# Fitting a minibinder to TerB

How can a small protein cover an oily patch bordered by acidic side chains without stranding a charge away from water? That is the problem posed by this site on the tellurite resistance protein TerB from Glycomycetaceae. Every structure and outcome here is computed, and none is measured in a laboratory.

Target, possibly a single domain: MASNQLIRDLVRAIALGDGAKMKELNNQLPDADRNDYVIHVAAMFAGVAGHVFEQDQSATAVREFVDKMSFAYRNANPPFKPLAMEAICRGLLGEDHLLDEVSAVDQLDMEILAIRLIVDQYPAVSAQLESYLNDAEVLAAEWQSEE

Starting binder: DDDDDDERIERFRRRARRIKKIIKEEGNSPKAQVLKIFLIALLYILLRLNGKNRERIKELAREIREILRSD

Predicted complex (target, then binder):
Amino acid sequence: MASNQLIRDLVRAIALGDGAKMKELNNQLPDADRNDYVIHVAAMFAGVAGHVFEQDQSATAVREFVDKMSFAYRNANPPFKPLAMEAICRGLLGEDHLLDEVSAVDQLDMEILAIRLIVDQYPAVSAQLESYLNDAEVLAAEWQSEE
Amino acid sequence: DDDDDDERIERFRRRARRIKKIIKEEGNSPKAQVLKIFLIALLYILLRLNGKNRERIKELAREIREILRSD
Repeated sequence: MASNQLIRDLVRAIALGDGAKMKELNNQLPDADRNDYVIHVAAMFAGVAGHVFEQDQSATAVREFVDKMSFAYRNANPPFKPLAMEAICRGLLGEDHLLDEVSAVDQLDMEILAIRLIVDQYPAVSAQLESYLNDAEVLAAEWQSEE
Repeated sequence: DDDDDDERIERFRRRARRIKKIIKEEGNSPKAQVLKIFLIALLYILLRLNGKNRERIKELAREIREILRSD
């Protein structure tokens, strides 16, 4: 339970693009809590990406979003991986077998970049950031307690 | 439109059954947990989009949880 607040603060730092805070909090996260962190990031990504694809879940909408990420992260280190991001988005939207093509590390990294960009570029998401953080926490906790 | 809603509900059921098969064959790994999260996240989106079907979507969410929990 104490690490839930640490994980929530880390996910907020991701959303706000606060790299120094992300590094500080990541260094504090115990190894035993790393799976919970992965799941929480996935929950946050699913929530904010749900806003992005609310009106259009087509392959074209996914590609346009991935292209937006490619431009925004053209100088990123580690480098942005557009094929991985496309597989993650399509996996969210129903083609879940595509997640087999993405490593756990790449999925986490790409979801983090997507959260940052979505909060930065989608005013409806940033205006409701705490609501998205709350929903992600609830969603992540629901499955952990049952499994 | 009711027909579109029925097809959407059935797609969610198929996804839940597929995730249950994955868990049965490969275990409830972090990957499987992410698949469950993605499925439920889309249900939350549907609740926001389709207020007229709110009760049906809540019932579907309960059904999905039962499907995924019973392995």

The binder has three helices, with the second making most of the contact. Each design applies substitutions to the running best, initially the starting binder.

## The central helix and its neighbours

Design 1 is Ile45Arg + Leu47Ala. Binder Ile45 rests on target Gly50, while Leu47 has no steady target contact. Which tag fits the prediction: better, worse or tie?

Result: Worse, by far. No reliable pose emerges. Losing Leu47 might weaken the binder's own fold, but the two effects cannot be separated.

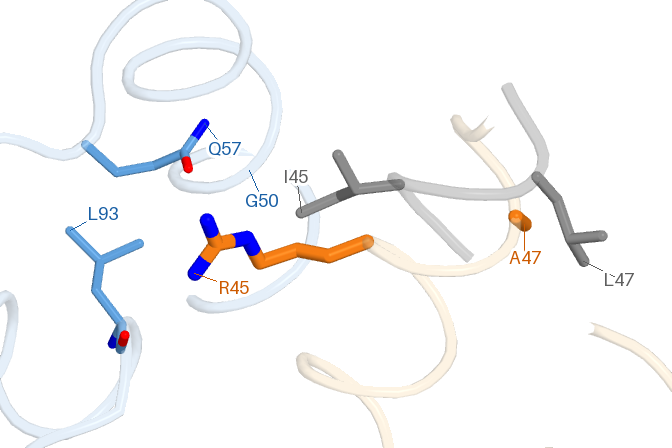
Ile45Arg + Leu47Ala overlaid on the earlier pose near target Gly50 and Leu93, with old side chains gray, new ones orange and target residues blue. Only one of the repeated predictions is pictured each time, with dashes for its possible hydrogen bonds; the text goes by what most predictions agree on, which may be fewer bonds.

Design 2 is Arg18Ser + Ile37Leu + Phe38Asn. Binder Arg18 pairs with target Asp96, Ile37 touches target Ile39, Ala43 and Leu139, and Phe38 lies among target Ala42, Phe45 and Leu92. Is predicted binding worse or better?

Result: Much worse, with no dependable placement. A small polar amide probably cannot replace a ring in such oily surroundings.

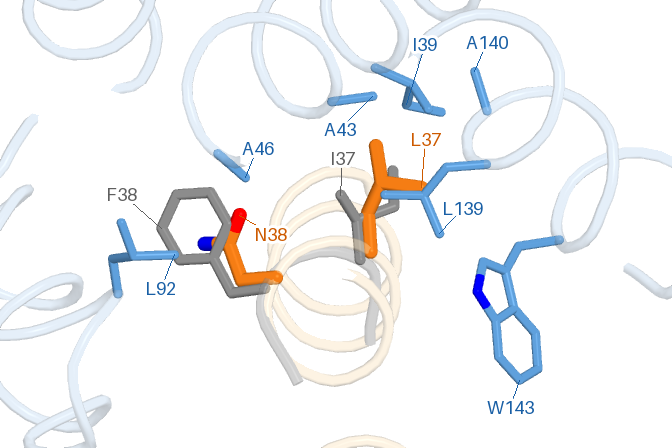
Phe38Asn + Ile37Leu overlaid on the earlier pose near target Ala43, Ala46 and Leu92.

Design 3 is Ile37Met + Ile45Ser + Arg65His. Binder Ile37 and Ile45 make nonpolar contacts, while Arg65 pairs with target Glu142 and leans on Trp143. Is modelled binding impaired?

Result: Yes, severely, and the pose is uncertain. Altered packing and a lost positive charge could both contribute.

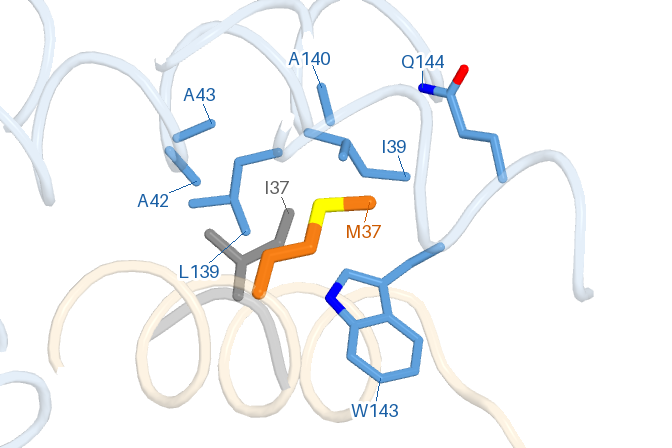
Ile37Met overlaid on the earlier pose near target Ile39, Ala43 and Leu139.

Design 4 is Arg15Ser + Ile37Val + Arg69Ile. Binder Arg15 touches target Gly94, Ile37 sits in the oily patch, and Arg69 grazes target Glu146. Is complex formation predicted to be favoured or disfavoured?

Result: Disfavoured, with no trustworthy pose. Valine may underfill the space, and removing arginines may lessen attraction to the acidic border.

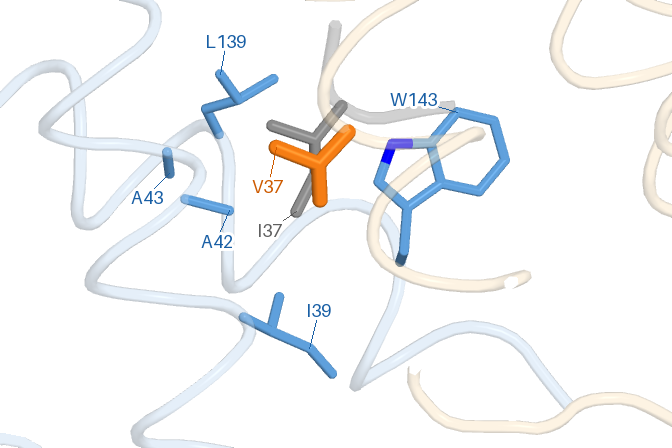
Ile37Val near target Ile39, Ala43 and Leu139.

## The side facing target Trp143

Design 5 is Gln33Arg + Ile40Lys. Binder Gln33 touches target Ile39, and Ile40 covers target Leu139 and Trp143. Is the prediction better, worse or a tie?

Result: Far worse, with the binder's position unresolved. Both substitutions put charge beside nonpolar surface, plausibly at a cost in hydration.

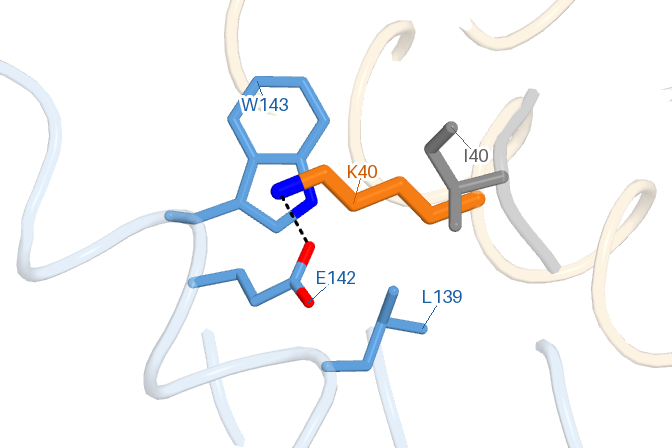
Ile40Lys near target Leu139 and Trp143.

Design 6 is Lys36Pro + Ile37Leu + Arg65Asp. Binder Lys36 and Arg65 flank target Trp143 and pair with target Glu147 and Glu142 respectively, while Ile37 touches target Leu139. Does computed binding get worse or better?

Result: Much worse, without a credible pose. Proline may disrupt the helix, and aspartate may repel target Glu142.

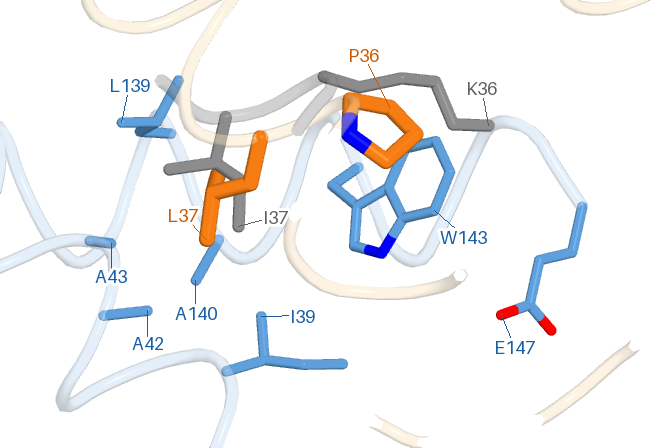
Ile37Leu + Lys36Pro near target Leu139, Trp143 and Glu147.

Design 7 is Lys36His + Arg65Lys + Arg69Tyr. All three binder positions face the target's glutamate-rich tail. Is predicted binding impaired?

Result: Yes, greatly, and no pose is reliable. Reduced positive charge is one possible cause.

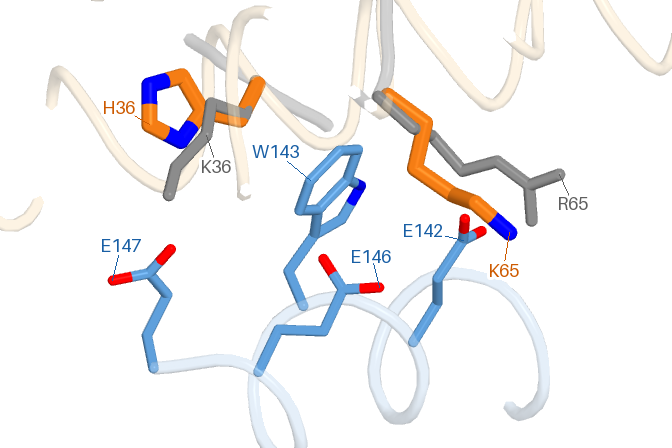
Arg65Lys + Lys36His overlaid on the earlier pose near target Glu142, Trp143 and Glu147.

## The second helix and the polar rim

Design 8 is Pro30Glu + Ile40Met + Ile45Arg. Binder Pro30 touches target Asn35, Ile40 meets target Leu139 and Trp143, and Ile45 meets target Gly50. Is the modelled complex favoured or disfavoured?

Result: Strongly favoured, making this the running best. Glu30 touches target Val38, and Met40 retains target Trp143. Arg45 hydrogen-bonds to the backbone of target Gly50, packs against His51 and forms a salt bridge with Glu54. Binder Arg15 and Arg18 also gain hydrogen bonds to the target backbone. Arg45 looks well matched, but it also appeared in design 1, so its companions evidently matter.

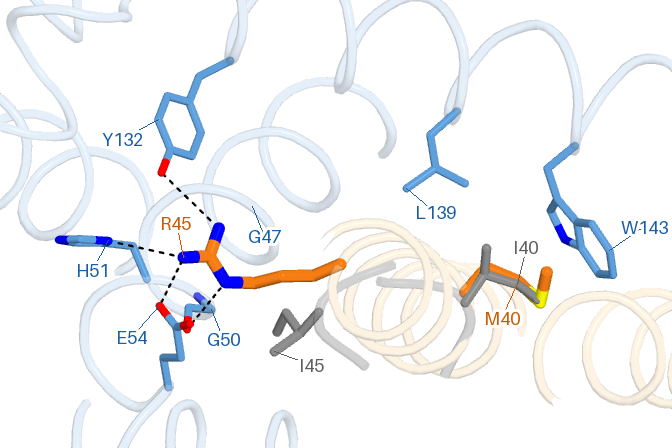
Ile45Arg + Ile40Met near target Gly50, Glu54 and Trp143.

Design 9 is Arg15Glu + Arg45Gln + Arg48Glu. These binder arginines pair with target Asp96, Glu54 and Asp135 respectively. Which predicted tag applies: better, worse or tie?

Result: Far worse. Glu15 sits near the like charge of target Asp96, Gln45 bonds to the backbone of target Gly47 but loses Glu54, and Glu48 loses steady contact. The acidic rim appears to prefer positive partners.

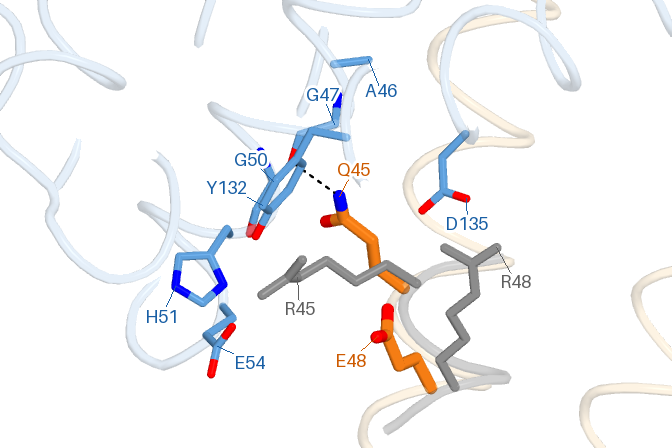
Arg45Gln + Arg48Glu near target Gly47, Glu54 and Asp135.

Design 10 is Gln33Asn + Ile37Leu. Binder Gln33 hydrogen-bonds to target Asn35, and Ile37 nestles among target Ile39, Ala42, Ala43, Leu139 and Trp143. Is expected binding worse or better?

Result: Much worse, with no settled pose. Both substitutions are conservative, suggesting that reach or branching matters here.

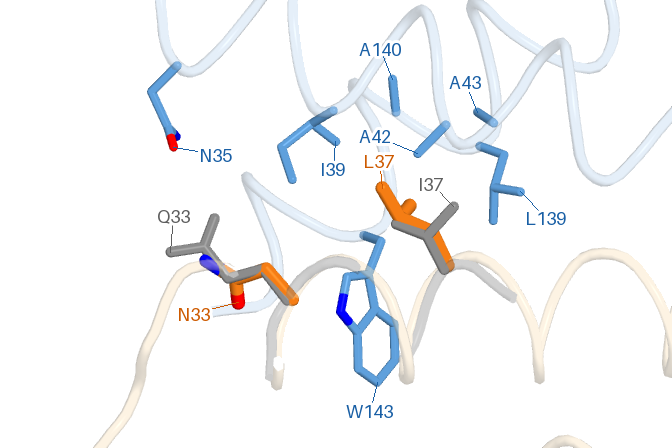
Ile37Leu + Gln33Asn overlaid on the earlier pose near target Asn35, Ile39 and Leu139.

Design 11 is Arg15Tyr + Arg45Met. Binder Arg15 bonds to the backbone of target Gly91 and Leu92, Arg45 bonds to that of target Gly50, and both form salt bridges. Is computed binding impaired?

Result: Yes, heavily. Tyr15 keeps the bond to target Gly91, while Met45 merely packs against target Gly50 and Glu54. Both salt bridges vanish, as does that of binder Arg48. Packing seems a poor substitute for charge pairing here.

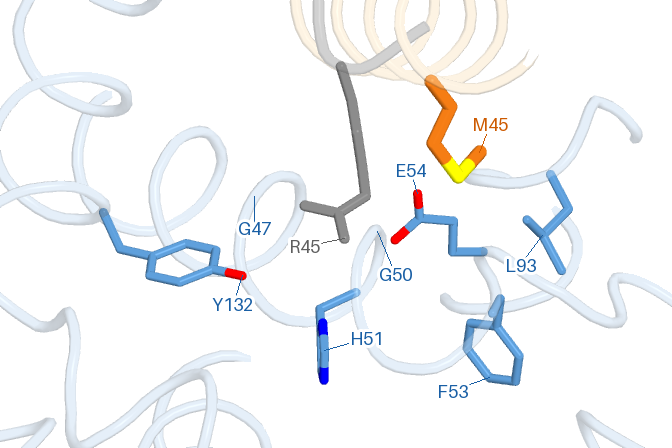
Arg45Met near target Gly50, His51 and Glu54.

Design 12 is Arg15Leu + Arg48Gln + Arg65Leu. These binder arginines pair with target Asp96, Asp135 and Glu142 respectively. Is complex formation favoured or disfavoured in the prediction?

Result: Strongly disfavoured, with no convincing placement. Neutral replacements probably leave the target's acids without partners.

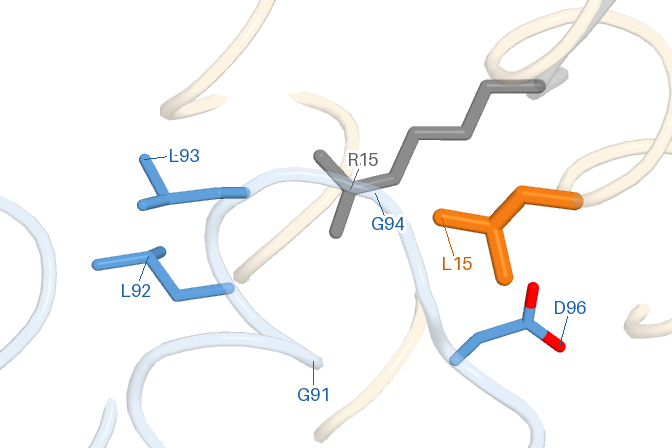
Arg15Leu near target Gly91, Leu92 and Asp96.

## The periphery and the edges of the core

Design 13 is Ile9Phe + Asn28Asp. Neither binder residue, in the first helix and the following loop respectively, steadily touches the target. Is the modelled outcome better, worse or a tie?

Result: Far worse, and the pose is uncertain. The contacts do not explain this loss.

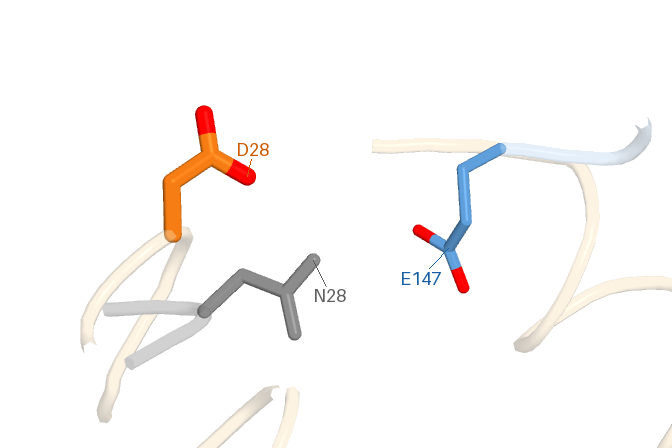
Asn28Asp overlaid on the earlier pose near target Glu147.

Design 14 is Arg8Ala + Val34Ile + Tyr44Ala. Binder Arg8 has no steady target contact, Val34 touches target Ala42, and Tyr44 touches target Leu139. Is predicted binding worse or better?

Result: Better, and this becomes the running best. Ile34 stays on target Ala42, and neither alanine makes steady contact. Fuller packing or alanine's preference for helices might help, but the contacts leave the cause open.

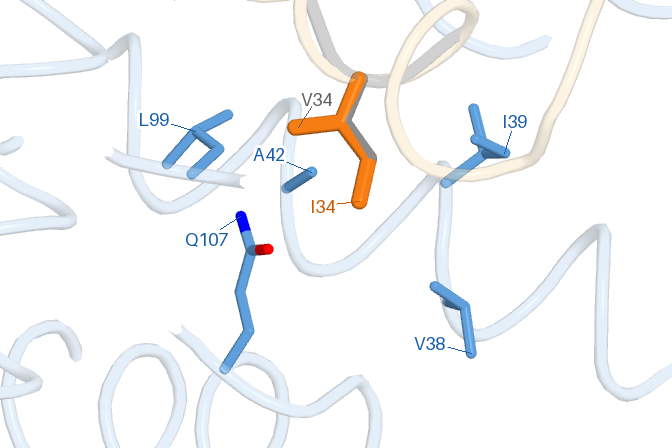
Val34Ile near target Val38, Ala42 and Gln107.

Design 15 is Leu42His + Arg69Lys. Binder Leu42 packs against target Leu92 and Leu93, while Arg69 pairs with target Glu142. Is modelled binding impaired?

Result: Yes, sharply. Lys69 keeps the salt bridge, but His42 only brushes the target leucines, and binder Arg15 and Arg18 lose their bonds to the target backbone. The polar ring is the likelier cause, though it is not tested alone.

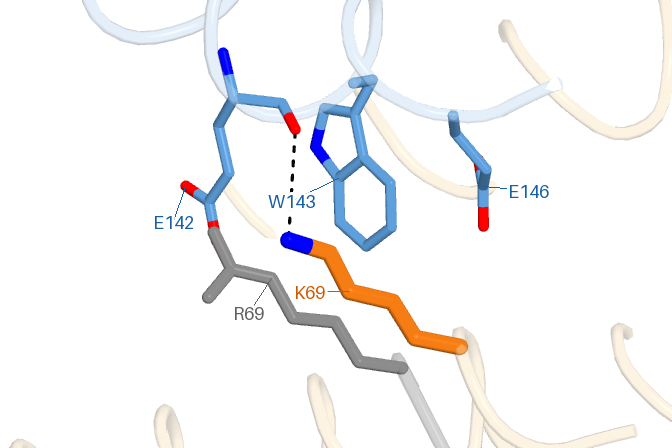
Arg69Lys near target Glu142, Trp143 and Glu146.

Design 16 is Leu35Lys + Lys36Met. Binder Leu35 touches target Asp96 and Leu99, and Lys36 lies on target Trp143. Is the computed complex favoured or disfavoured?

Result: Favoured, so both substitutions join the running best. Lys35 preserves the packing and adds a salt bridge to target Asp100, while Met36 stays on target Trp143. Binder Phe38 trades target Gly91 for Ile88. Placing charge beside acids and a nonpolar chain beside the ring plausibly suits both spots.

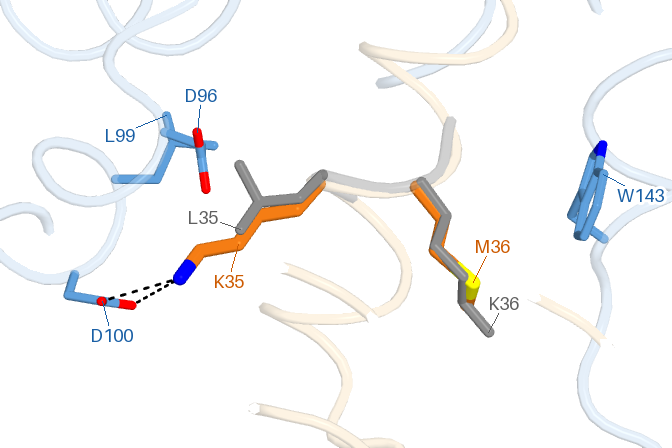
Leu35Lys + Lys36Met near target Asp96, Asp100 and Trp143.

## What the target wants

Design 16 is the overall best, carrying the substitutions of designs 8, 14 and 16. It has a confident modelled interface and is predicted to bind far better than the starting binder.

Its sequence: DDDDDDEAIERFRRRARRIKKIIKEEGNSEKAQIKMIFLMALLARLLRLNGKNRERIKELAREIREILRSD

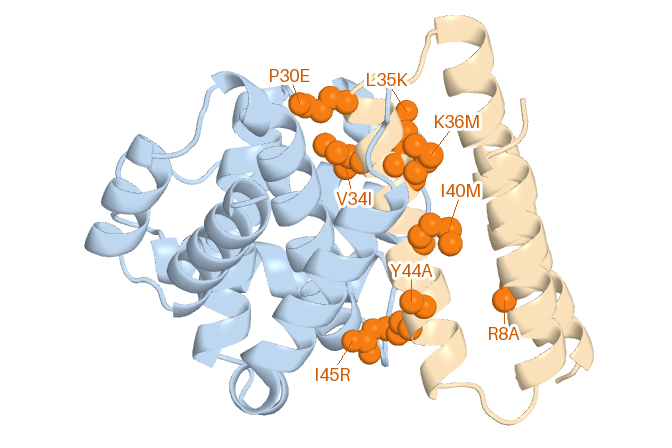
The whole final complex, with the target pale blue, the binder pale orange and side chains that differ from the start as orange spheres.

The predictions favour a nonpolar centre on the binder's second helix: Ile34 and Ile37 against target Ala42, Phe38 among target Phe45, Ile88 and Leu92, and Leu42 against target Leu92 and Leu93. Binder Met36 and Met40 cover target Trp143.

Around that centre, they favour long, positive side chains. Binder Arg15 and Arg18 engage the target backbone from Gly91 to Gly94, with Arg18 also reaching target Asp96. Binder Lys35 pairs with target Asp100, Arg45 with target Glu54, and Arg65 and Arg69 with target Glu142.

The predictions argue against polar residues in the centre, proline in the middle of the second helix, and acidic or neutral replacements for the rim arginines. Every design that replaces binder Arg15, Ile37 or Arg65 fares worse. Because substitutions always come in groups, these preferences remain inferences about individual positions.